# Design review: a minibinder against an ArsR-family regulator

The target is an ArsR-family DNA-binding transcriptional regulator from Rhodobacterales: MTTRIDTAPEDTETDAVFAALAHTSRRRMLDHVRDTPGITVGALAAKFDTSRITVLNHLSVLTDAGLILSEKDGRTRKLFLNAAPMHAIQRRWIDAYGAYWAEQTLTLKDLAEAAFYSSNKDQTS

The starting design is a 92-residue minibinder: SEEELEKLSPEELNILFTFQNAVFAFLVSGLEEGEFEQYKDNPELFKALKKFAKNEEYQERAVSIFYRFFQGKLSPAEHLEEMMEIYKELAQ

In silico complex, binder last:
């Protein structure tokens, strides 16, 4: 059933992103890096009640997946979020559902906008 | 299956899409748990989302569902059906 022909290079990158997201601690690390661009590895590690080795292993998974970029600044490493792989996955998600529900007379975007933003247009002049 | 989705009212289907979208944003797009407050006017949905954010097992199930969808192993309908099962468990 499964063949290697169906595995494209971008599917491999997608695999790495989802593997990285499959752990709560890694998602919390992404949150901290998003909230504090340039946070050092030491400062990030201090936010977790686990060994520094464990934090570094998680960071390795995140950097290998392309979700965190590190920049050496002297003796420290500063961390930055790379949102591009997540944006690419989000766009594919929206496109796949948009295509499906266009065939079924509904669109995911219309439903999401109705649910997320509600009928608040009266509040804008 | 598709039969279970066909039994949903338009309102129920809209709630399920909203749950699925919020979960996707939380897991993939970095939506913060505090942003679920925007759904507080739908108490069942809001409670399910709060439970989801606190439960690693459900989060891992959802990541697996998204991953299989992006591998081409799930149609959009099949994906929605699996998310409906999570929603129903959390809404209990």
């Amino acid at each position: 059933m499964t063949t290697r022909i169906d595995t494209a290079p971008e599917d491999t990158e997608t695999d790495a992103v989802f593997a990285a997201l499959a752990h709560t601690s890694r998602r919390r690390m992404l949150d901290h890096v998003r909230d504090t661009p340039g946070i050092t590895v030491g400062a990030l590690a201090a936010k977790f009640d686990t060994s520094r080795i464990t934090v570094l292993n998680h960071l390795s998974v995140l950097t290998d997946a392309g979700l965190i970029l590190s920049e050496k600044d002297g003796r420290t490493r500063k961390l930055f979020l790379n949102a591009a792989p997540m944006h690419a996955i989000q766009r594919r998600w929206i496109d796949a559902y948009g295509a499906y529900w266009a065939e079924q007379t509904l669109t995911l975007k219309d439903l999401a906008e109705a649910a997320f933003y509600s009928s608040n247009k009266d509040q804008t002049s | 299956s598709e039969e279970e989705l066909e039994k949903l009212s338009p309102e129920e289907l809209n709630i399920l899409f909203t749950f699925q979208n919020a979960v996707f944003a939380f897991l993939v797009s970095g939506l913060e748990e505090g942003e679920f407050e925007q759904y507080k006017d739908n108490p069942e949905l809001f409670k399910a989302l709060k439970k989801f954010a606190k439960n690693e097992e459900y989060q891992e199930r959802a990541v697996s569902i998204f991953y299989r969808f992006f591998q081409g192993k799930l149609s959009p309908a099949e994906h929605l059906e699996e998310m409906m099962e999570i929603y129903k468990e959390l809404a209990q």

The site is mostly helical. On the target, Phe18, Ile89, Trp93, Tyr97, Tyr100 and Trp101 offer hydrophobic surface, while Arg27, Arg28 and Arg34 supply positive charge. The binder meets it mainly with helices 2, 5 and 6.

All structures and changes in binding described here are predictions, not measurements. Replacements are always in the binder, and each variant is compared with the baseline, the best design up to that point.

## Variant 1: p.Asn14Lys, p.Thr18Glu, p.Ala22Gly, p.Tyr67Gln

With these four replacements, predicted binding is essentially unchanged. In helix 2, Lys14 gains a contact with target Trp101, while positions 18 and 22 have no steady partner before or after. In helix 5, Gln67 keeps the tyrosine's contact with target Phe18 but loses Asp15. The starting design remains the baseline.

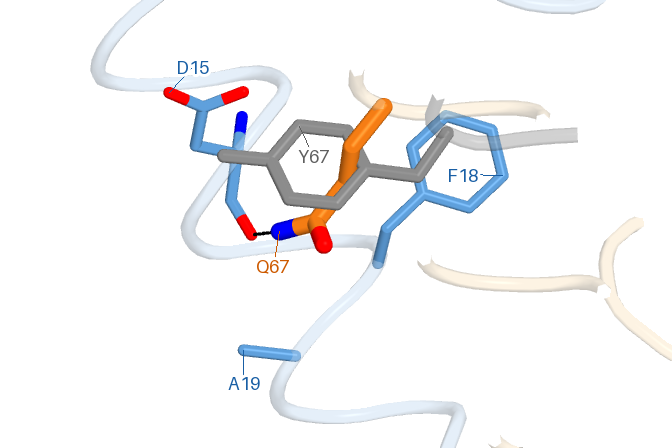
Replacement p.Tyr67Gln near target Asp15 and Phe18, with the old side chain gray, the new one orange and target residues blue. Dashes in these pictures mark polar contacts in a single prediction; the discussion ignores those that don't recur across predictions.

## Variant 2: p.Glu60Met, p.Phe70Leu

This pair in helix 5 reduces predicted binding and is dropped. The variant cannot be placed reliably on the target. Baseline Glu60 only grazes target Ala22, whereas Phe70 nestles among target Phe18, Ile89, Arg92 and Trp93. Leucine may fill that space less well than a flat ring, though the methionine could also contribute.

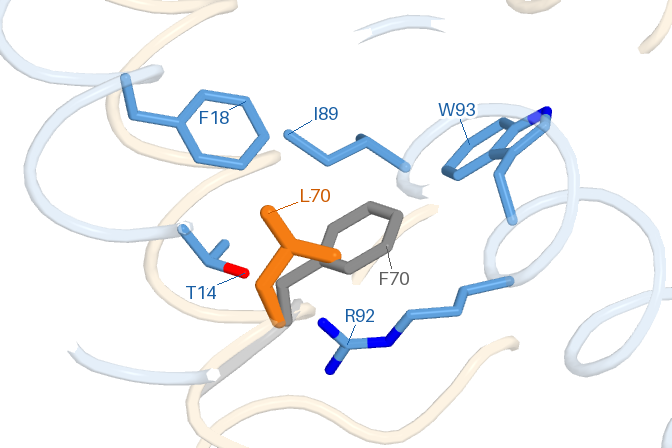
Replacement p.Phe70Leu among target Phe18, Ile89, Arg92 and Trp93.

## Variant 3: p.Phe17Val, p.Tyr67Ala

Shrinking both aromatics leaves predicted binding about level, and the baseline stands. Val17 still reaches target Trp101 but not Tyr97, and Ala67 retains target Phe18 but not Asp15. Binder Gly30 and Glu32 also lose their bonds to target Arg34. Neither ring appears essential in this background.

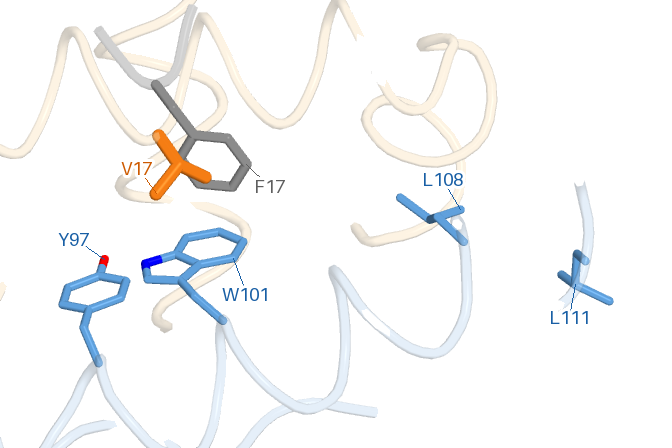
Replacement p.Phe17Val beside target Tyr97 and Trp101.

## Variant 4: p.Phe24Lys, p.Leu80Gln

Predicted binding is reduced by these two replacements, which are not kept. The modelled complex becomes uncertain. Baseline Phe24, in helix 2, rests against target Ile89, Gln90 and Trp93, where burying a charged lysine is probably costly. Leu80, in helix 6, only brushes target Tyr97, but glutamine could disturb the binder's own packing.

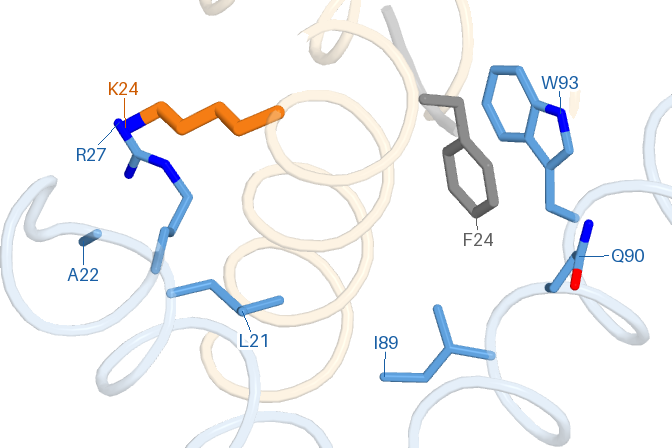
Replacement p.Phe24Lys facing target Ile89, Gln90 and Trp93.

## Variant 5: p.Phe26Ala, p.Glu56Asp

Together these replacements greatly improve predicted binding and become the baseline. Like the glutamate, Asp56 in helix 5 contacts target Thr24, but it adds salt bridges to Arg27 and Arg28. The shorter acid plausibly positions its charge better. Ala26 gives up a marginal contact with target Arg28, and removing the ring may make room, so the credit cannot be divided.

Elsewhere, binder Val28 gains packing with target Met86, binder Leu31 a backbone hydrogen bond to target Asp31, and binder Glu35 a salt bridge to target Arg34. Binder Leu27 and Ser29 lose their links to target Arg27 and Gln90, respectively.

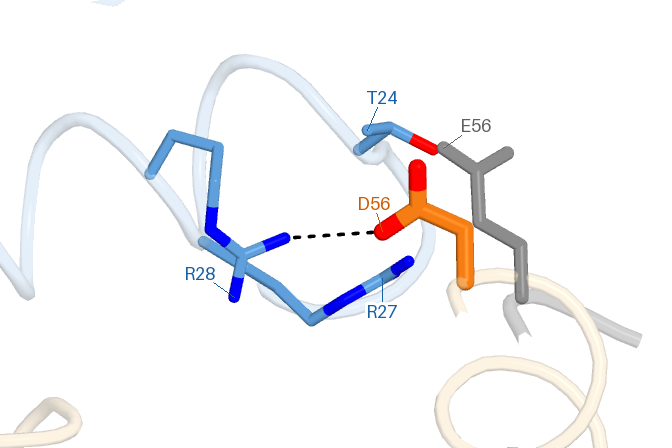
Replacement p.Glu56Asp beside target Thr24, Arg27 and Arg28.

## Variant 6: p.Ser29Phe, p.Ser75Thr

The combination reduces predicted binding and is set aside. At the end of helix 2, Phe29 turns a glancing contact into packing against target Met86, His87 and Gln90, with a backbone hydrogen bond to Arg34. Loop residues Thr75 and Gly72 newly engage target Arg4. However, binder Gly30 loses its bond to target Arg34, and binder Asp56 its salt bridge to target Arg27. Those losses may outweigh the gains.

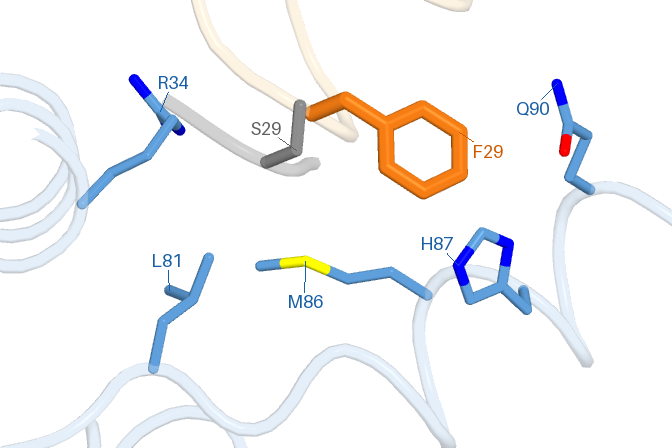
Replacement p.Ser29Phe near target Arg34, Met86, His87 and Gln90.

## Variant 7: p.Leu31His, p.Gln71Glu

Here predicted binding is sharply reduced, so neither replacement stays. Loop residue His31 preserves the backbone hydrogen bond to target Asp31, and binder Leu13 gains target Leu108. Glu71, in helix 5, loses only faint contacts with target Ile5 and Asp15. Repulsion from Asp15 is possible, but the contacts do not explain so large a drop.

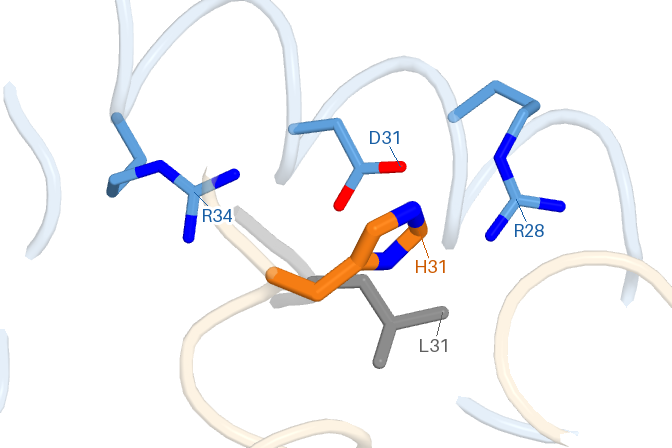
Replacement p.Leu31His near target Arg28, Asp31 and Arg34.

## Variant 8: p.Phe17Val, p.Asp56Val

Two valines bring a large reduction in predicted binding and are discarded. No dependable binding arrangement emerges. Val17 is tolerated in variant 3, albeit on an earlier baseline, so suspicion falls on Val56, which cannot form salt bridges with target Arg27 and Arg28.

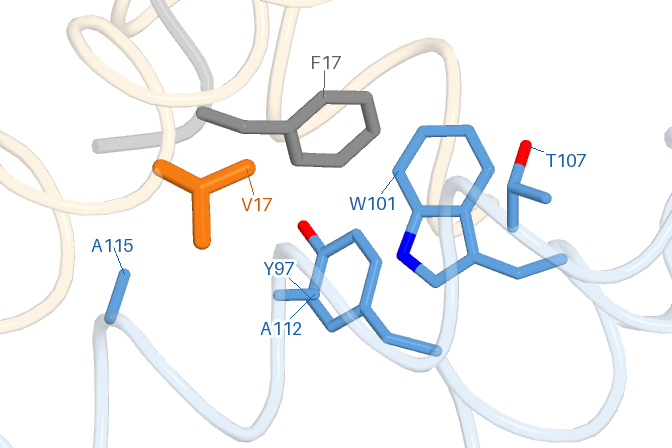
Replacement p.Phe17Val with target Tyr97 and Trp101.

## Variant 9: p.Asp56Leu, p.Val63Thr

Predicted binding is much reduced with this helix 5 pair, and the baseline holds. The binder's position is left in doubt. Leu56 removes the charge facing target Arg27 and Arg28, while Thr63 introduces a hydroxyl where valine meets nonpolar target Leu21 and Ala22. Either could be harmful.

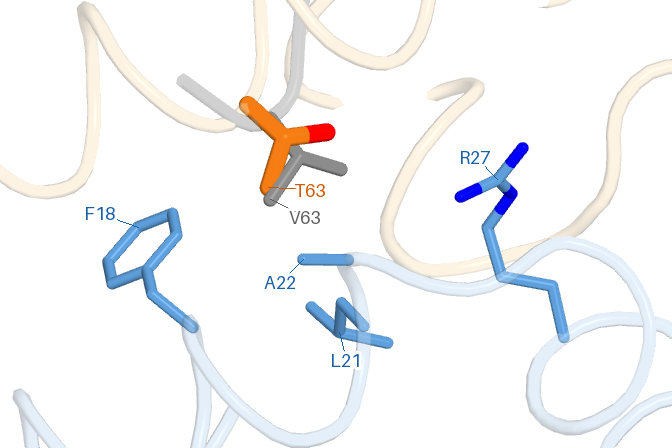
Replacement p.Val63Thr next to target Leu21 and Ala22.

## Variant 10: p.Gln20Trp, p.Asn21Ser, p.Leu27Gln, p.Leu80Gln

These four replacements strongly reduce predicted binding and are not adopted. The model offers no trustworthy complex. Baseline Gln20, in helix 2, lies against target Trp93 and hydrogen-bonds to Tyr97, and a tryptophan may be too bulky there. The other three positions touch the target only lightly, though making two leucines polar could unsettle the binder's fold.

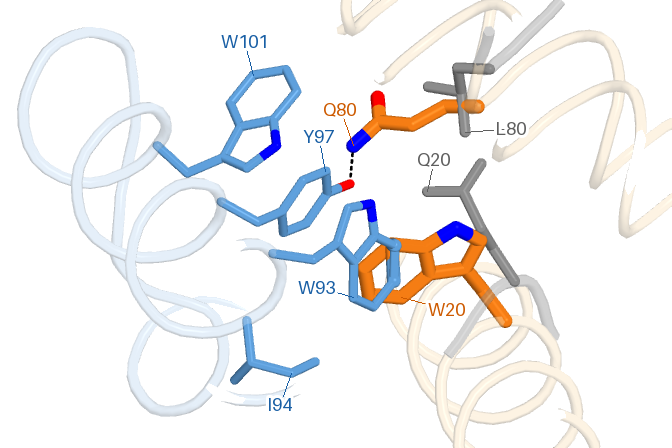
Replacements p.Gln20Trp and p.Leu80Gln around target Trp93 and Tyr97.

## Variant 11: p.Gln20Ser, p.Phe24Leu

With these smaller side chains in helix 2, predicted binding is improved, and both carry forward. Ser20 keeps target Trp93 but gives up the hydrogen bond to Tyr97. Leu24 retains target Phe18 and Ile89 and trades Gln90 for Trp93. Binder Phe17 now also reaches target Trp93, and binder Asn21 hydrogen-bonds to target Gln90. Less bulk may let the helix seat better.

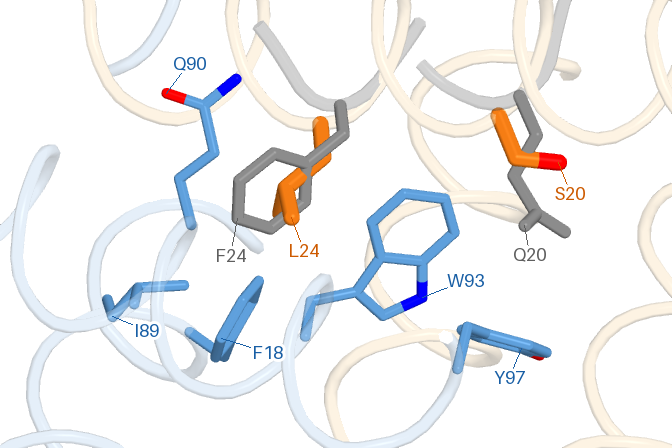
Replacements p.Gln20Ser and p.Phe24Leu against target Phe18, Ile89 and Trp93.

## Variant 12: p.Glu60Lys, p.Leu80Glu

A large reduction in predicted binding follows these charge changes, and both are dropped. The docking is too uncertain to read new contacts from. Lys60 puts positive charge where glutamate skims target Arg27, and Glu80 puts an acid where leucine now lies against target Tyr97. Repulsion and charge burial are both plausible costs.

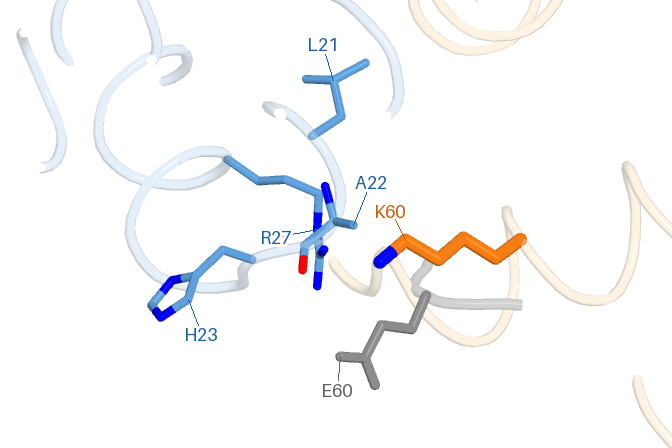
Replacement p.Glu60Lys near target Ala22 and Arg27.

## Variant 13: p.Phe17Ser, p.Gly30His, p.Asp56Thr, p.Phe70Tyr

This set leaves predicted binding severely reduced and is not retained. The binder has no convincing placement. In the baseline, Phe17 covers target Trp93, Tyr97 and Leu111, Gly30 bonds through its backbone to target Arg34, Asp56 pairs with target Arg28, and Phe70 sits between target Phe18 and Trp93. Losing the acid is one likely cause, but the effects cannot be separated.

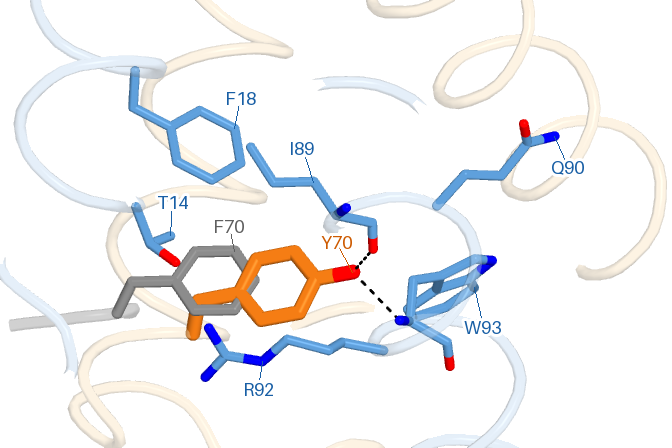
Replacement p.Phe70Tyr among target Phe18, Ile89, Arg92 and Trp93.

## Variant 14: p.Asp56Met, p.Phe70Ile

Predicted binding is heavily reduced by this pair, leaving the baseline in place. The complex is again poorly defined. Methionine cannot reproduce the salt bridge to target Arg28, and branched isoleucine probably fits between target Phe18, Ile89 and Trp93 less well than a ring.

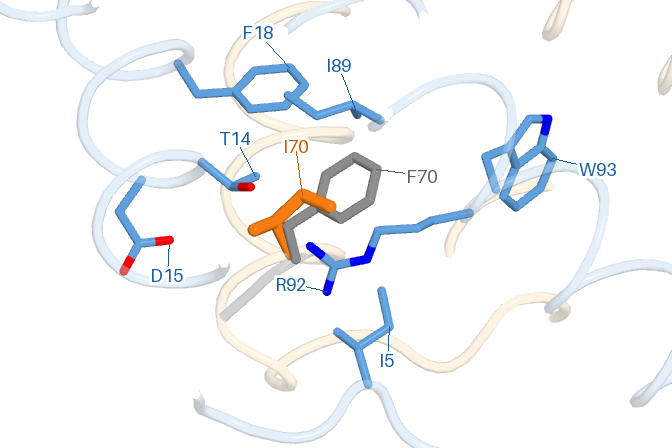
Replacement p.Phe70Ile among target Phe18, Ile89 and Trp93.

## Variant 15: p.Leu24Gly, p.Glu35Arg

These replacements greatly reduce predicted binding and are abandoned. Gly24 loses the leucine's packing with target Phe18, Ile89 and Trp93, and may loosen helix 2. Binder Phe17 and Asn21 also let go of target Trp93 and Gln90, respectively. In helix 3, Arg35 turns a salt bridge with target Arg34 into a meeting of like charges. New bonds from binder Lys73 and Glu78 to target Arg4 apparently do not compensate.

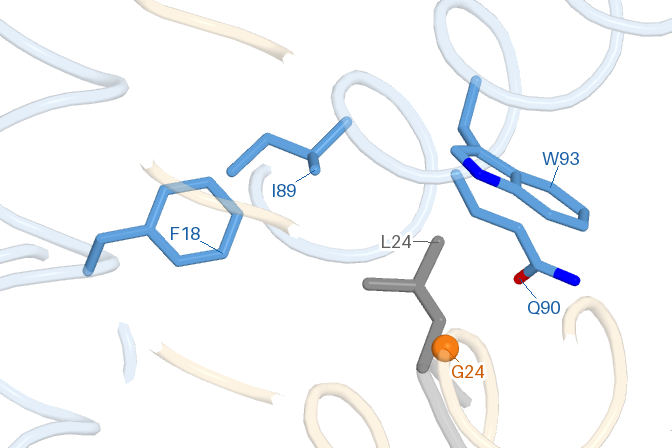
Replacement p.Leu24Gly opposite target Phe18, Ile89 and Trp93.

## Variant 16: p.Ser29Phe, p.Glu32Thr, p.Pro76Ile, p.His79Asn

This combination improves predicted binding and becomes the baseline. Where serine contacts target Met86, Phe29 adds Leu81, Ala83 and His87, plus a backbone hydrogen bond to Arg34. Loop residue Thr32 gives up a salt bridge with target Arg34 but also removes an acid near target Asp35.

In helix 6, Ile76 keeps packing with target Tyr97 and Tyr100 and adds Thr3, Trp93 and Ala96. Its backbone bond moves from target Tyr97 to the backbone of Thr3, perhaps because isoleucine has the amide hydrogen that proline lacks. Asn79 loses the histidine's hold on target Tyr97 and only grazes Trp93, which binder Leu80 now contacts. Binder Asn21 shifts from target Trp93 to Ile94. Phe29 also appears in variant 6, so the gain may depend on context or on the other replacements.

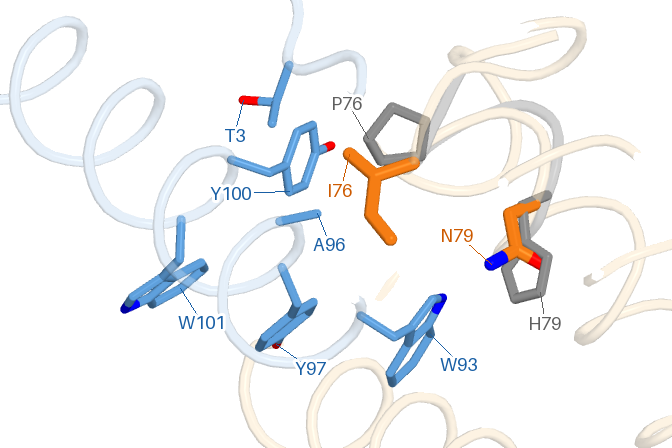
Replacements p.Pro76Ile and p.His79Asn near target Thr3, Trp93, Tyr97 and Tyr100.

## Variant 17: p.Val28Ile, p.Phe29Gly, p.Phe70Tyr, p.Asn79Ser

With these four, predicted binding is roughly unchanged, and the baseline stays. Ile28 keeps target Met86 but exchanges Leu21, Leu67 and Leu81 for Phe18 and Ile89. Gly29 gives up nearly all the ring's contacts, while Ser79 settles against target Trp93. Tyr70 loses target Ile5 and Trp93 but hydrogen-bonds to the backbone of Ile89. Tyrosine therefore seems acceptable here and is unlikely to explain variant 13 alone.

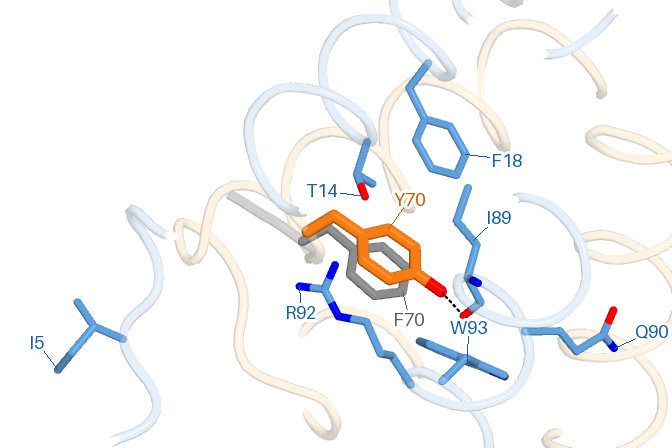
Replacement p.Phe70Tyr beside target Phe18, Ile89 and Arg92.

## The resulting design

The best design overall is variant 16: SEEELEKLSPEELNILFTFSNAVLAALVFGLTEGEFEQYKDNPELFKALKKFAKNDEYQERAVSIFYRFFQGKLSIAENLEEMMEIYKELAQ

It carries p.Gln20Ser, p.Phe24Leu, p.Phe26Ala, p.Ser29Phe, p.Glu32Thr, p.Glu56Asp, p.Pro76Ile and p.His79Asn. Its predicted binding is greatly improved over the start, and its interface is modelled with confidence.

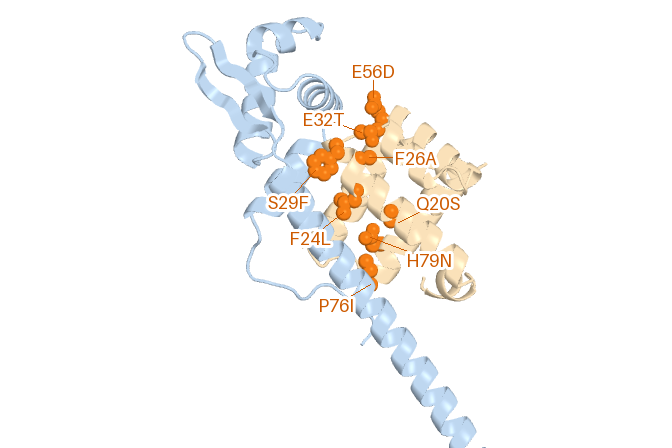
The final complex, with the target pale blue, the binder pale orange and side chains that differ from the start as orange spheres.

## What this target wants from a binder

Every variant combines replacements, so preferences at single positions are inferences. The predictions favor acids facing target Arg27 and Arg28, above all aspartate at binder position 56, supported by Glu60 and hydrogen bonds from Gln59. Every variant with an uncharged residue at 56 shows a large predicted loss.

They also favor fitted hydrophobic packing around target Phe18, Ile89, Trp93 and Tyr97: leucine at binder position 24 with a small residue at 20, an aromatic ring at 70, and nonpolar residues at 63, 76 and 80. Binder Phe66 and Phe69 also cover target Trp93 but are untested. Positions 17, 29 and 67 accept smaller side chains in at least one background.

The predictions argue against lysine or glycine at 24, tryptophan at 20, aliphatic residues at 70, polar residues at 80, and positive charge at 35 or 60, opposite the target's arginines.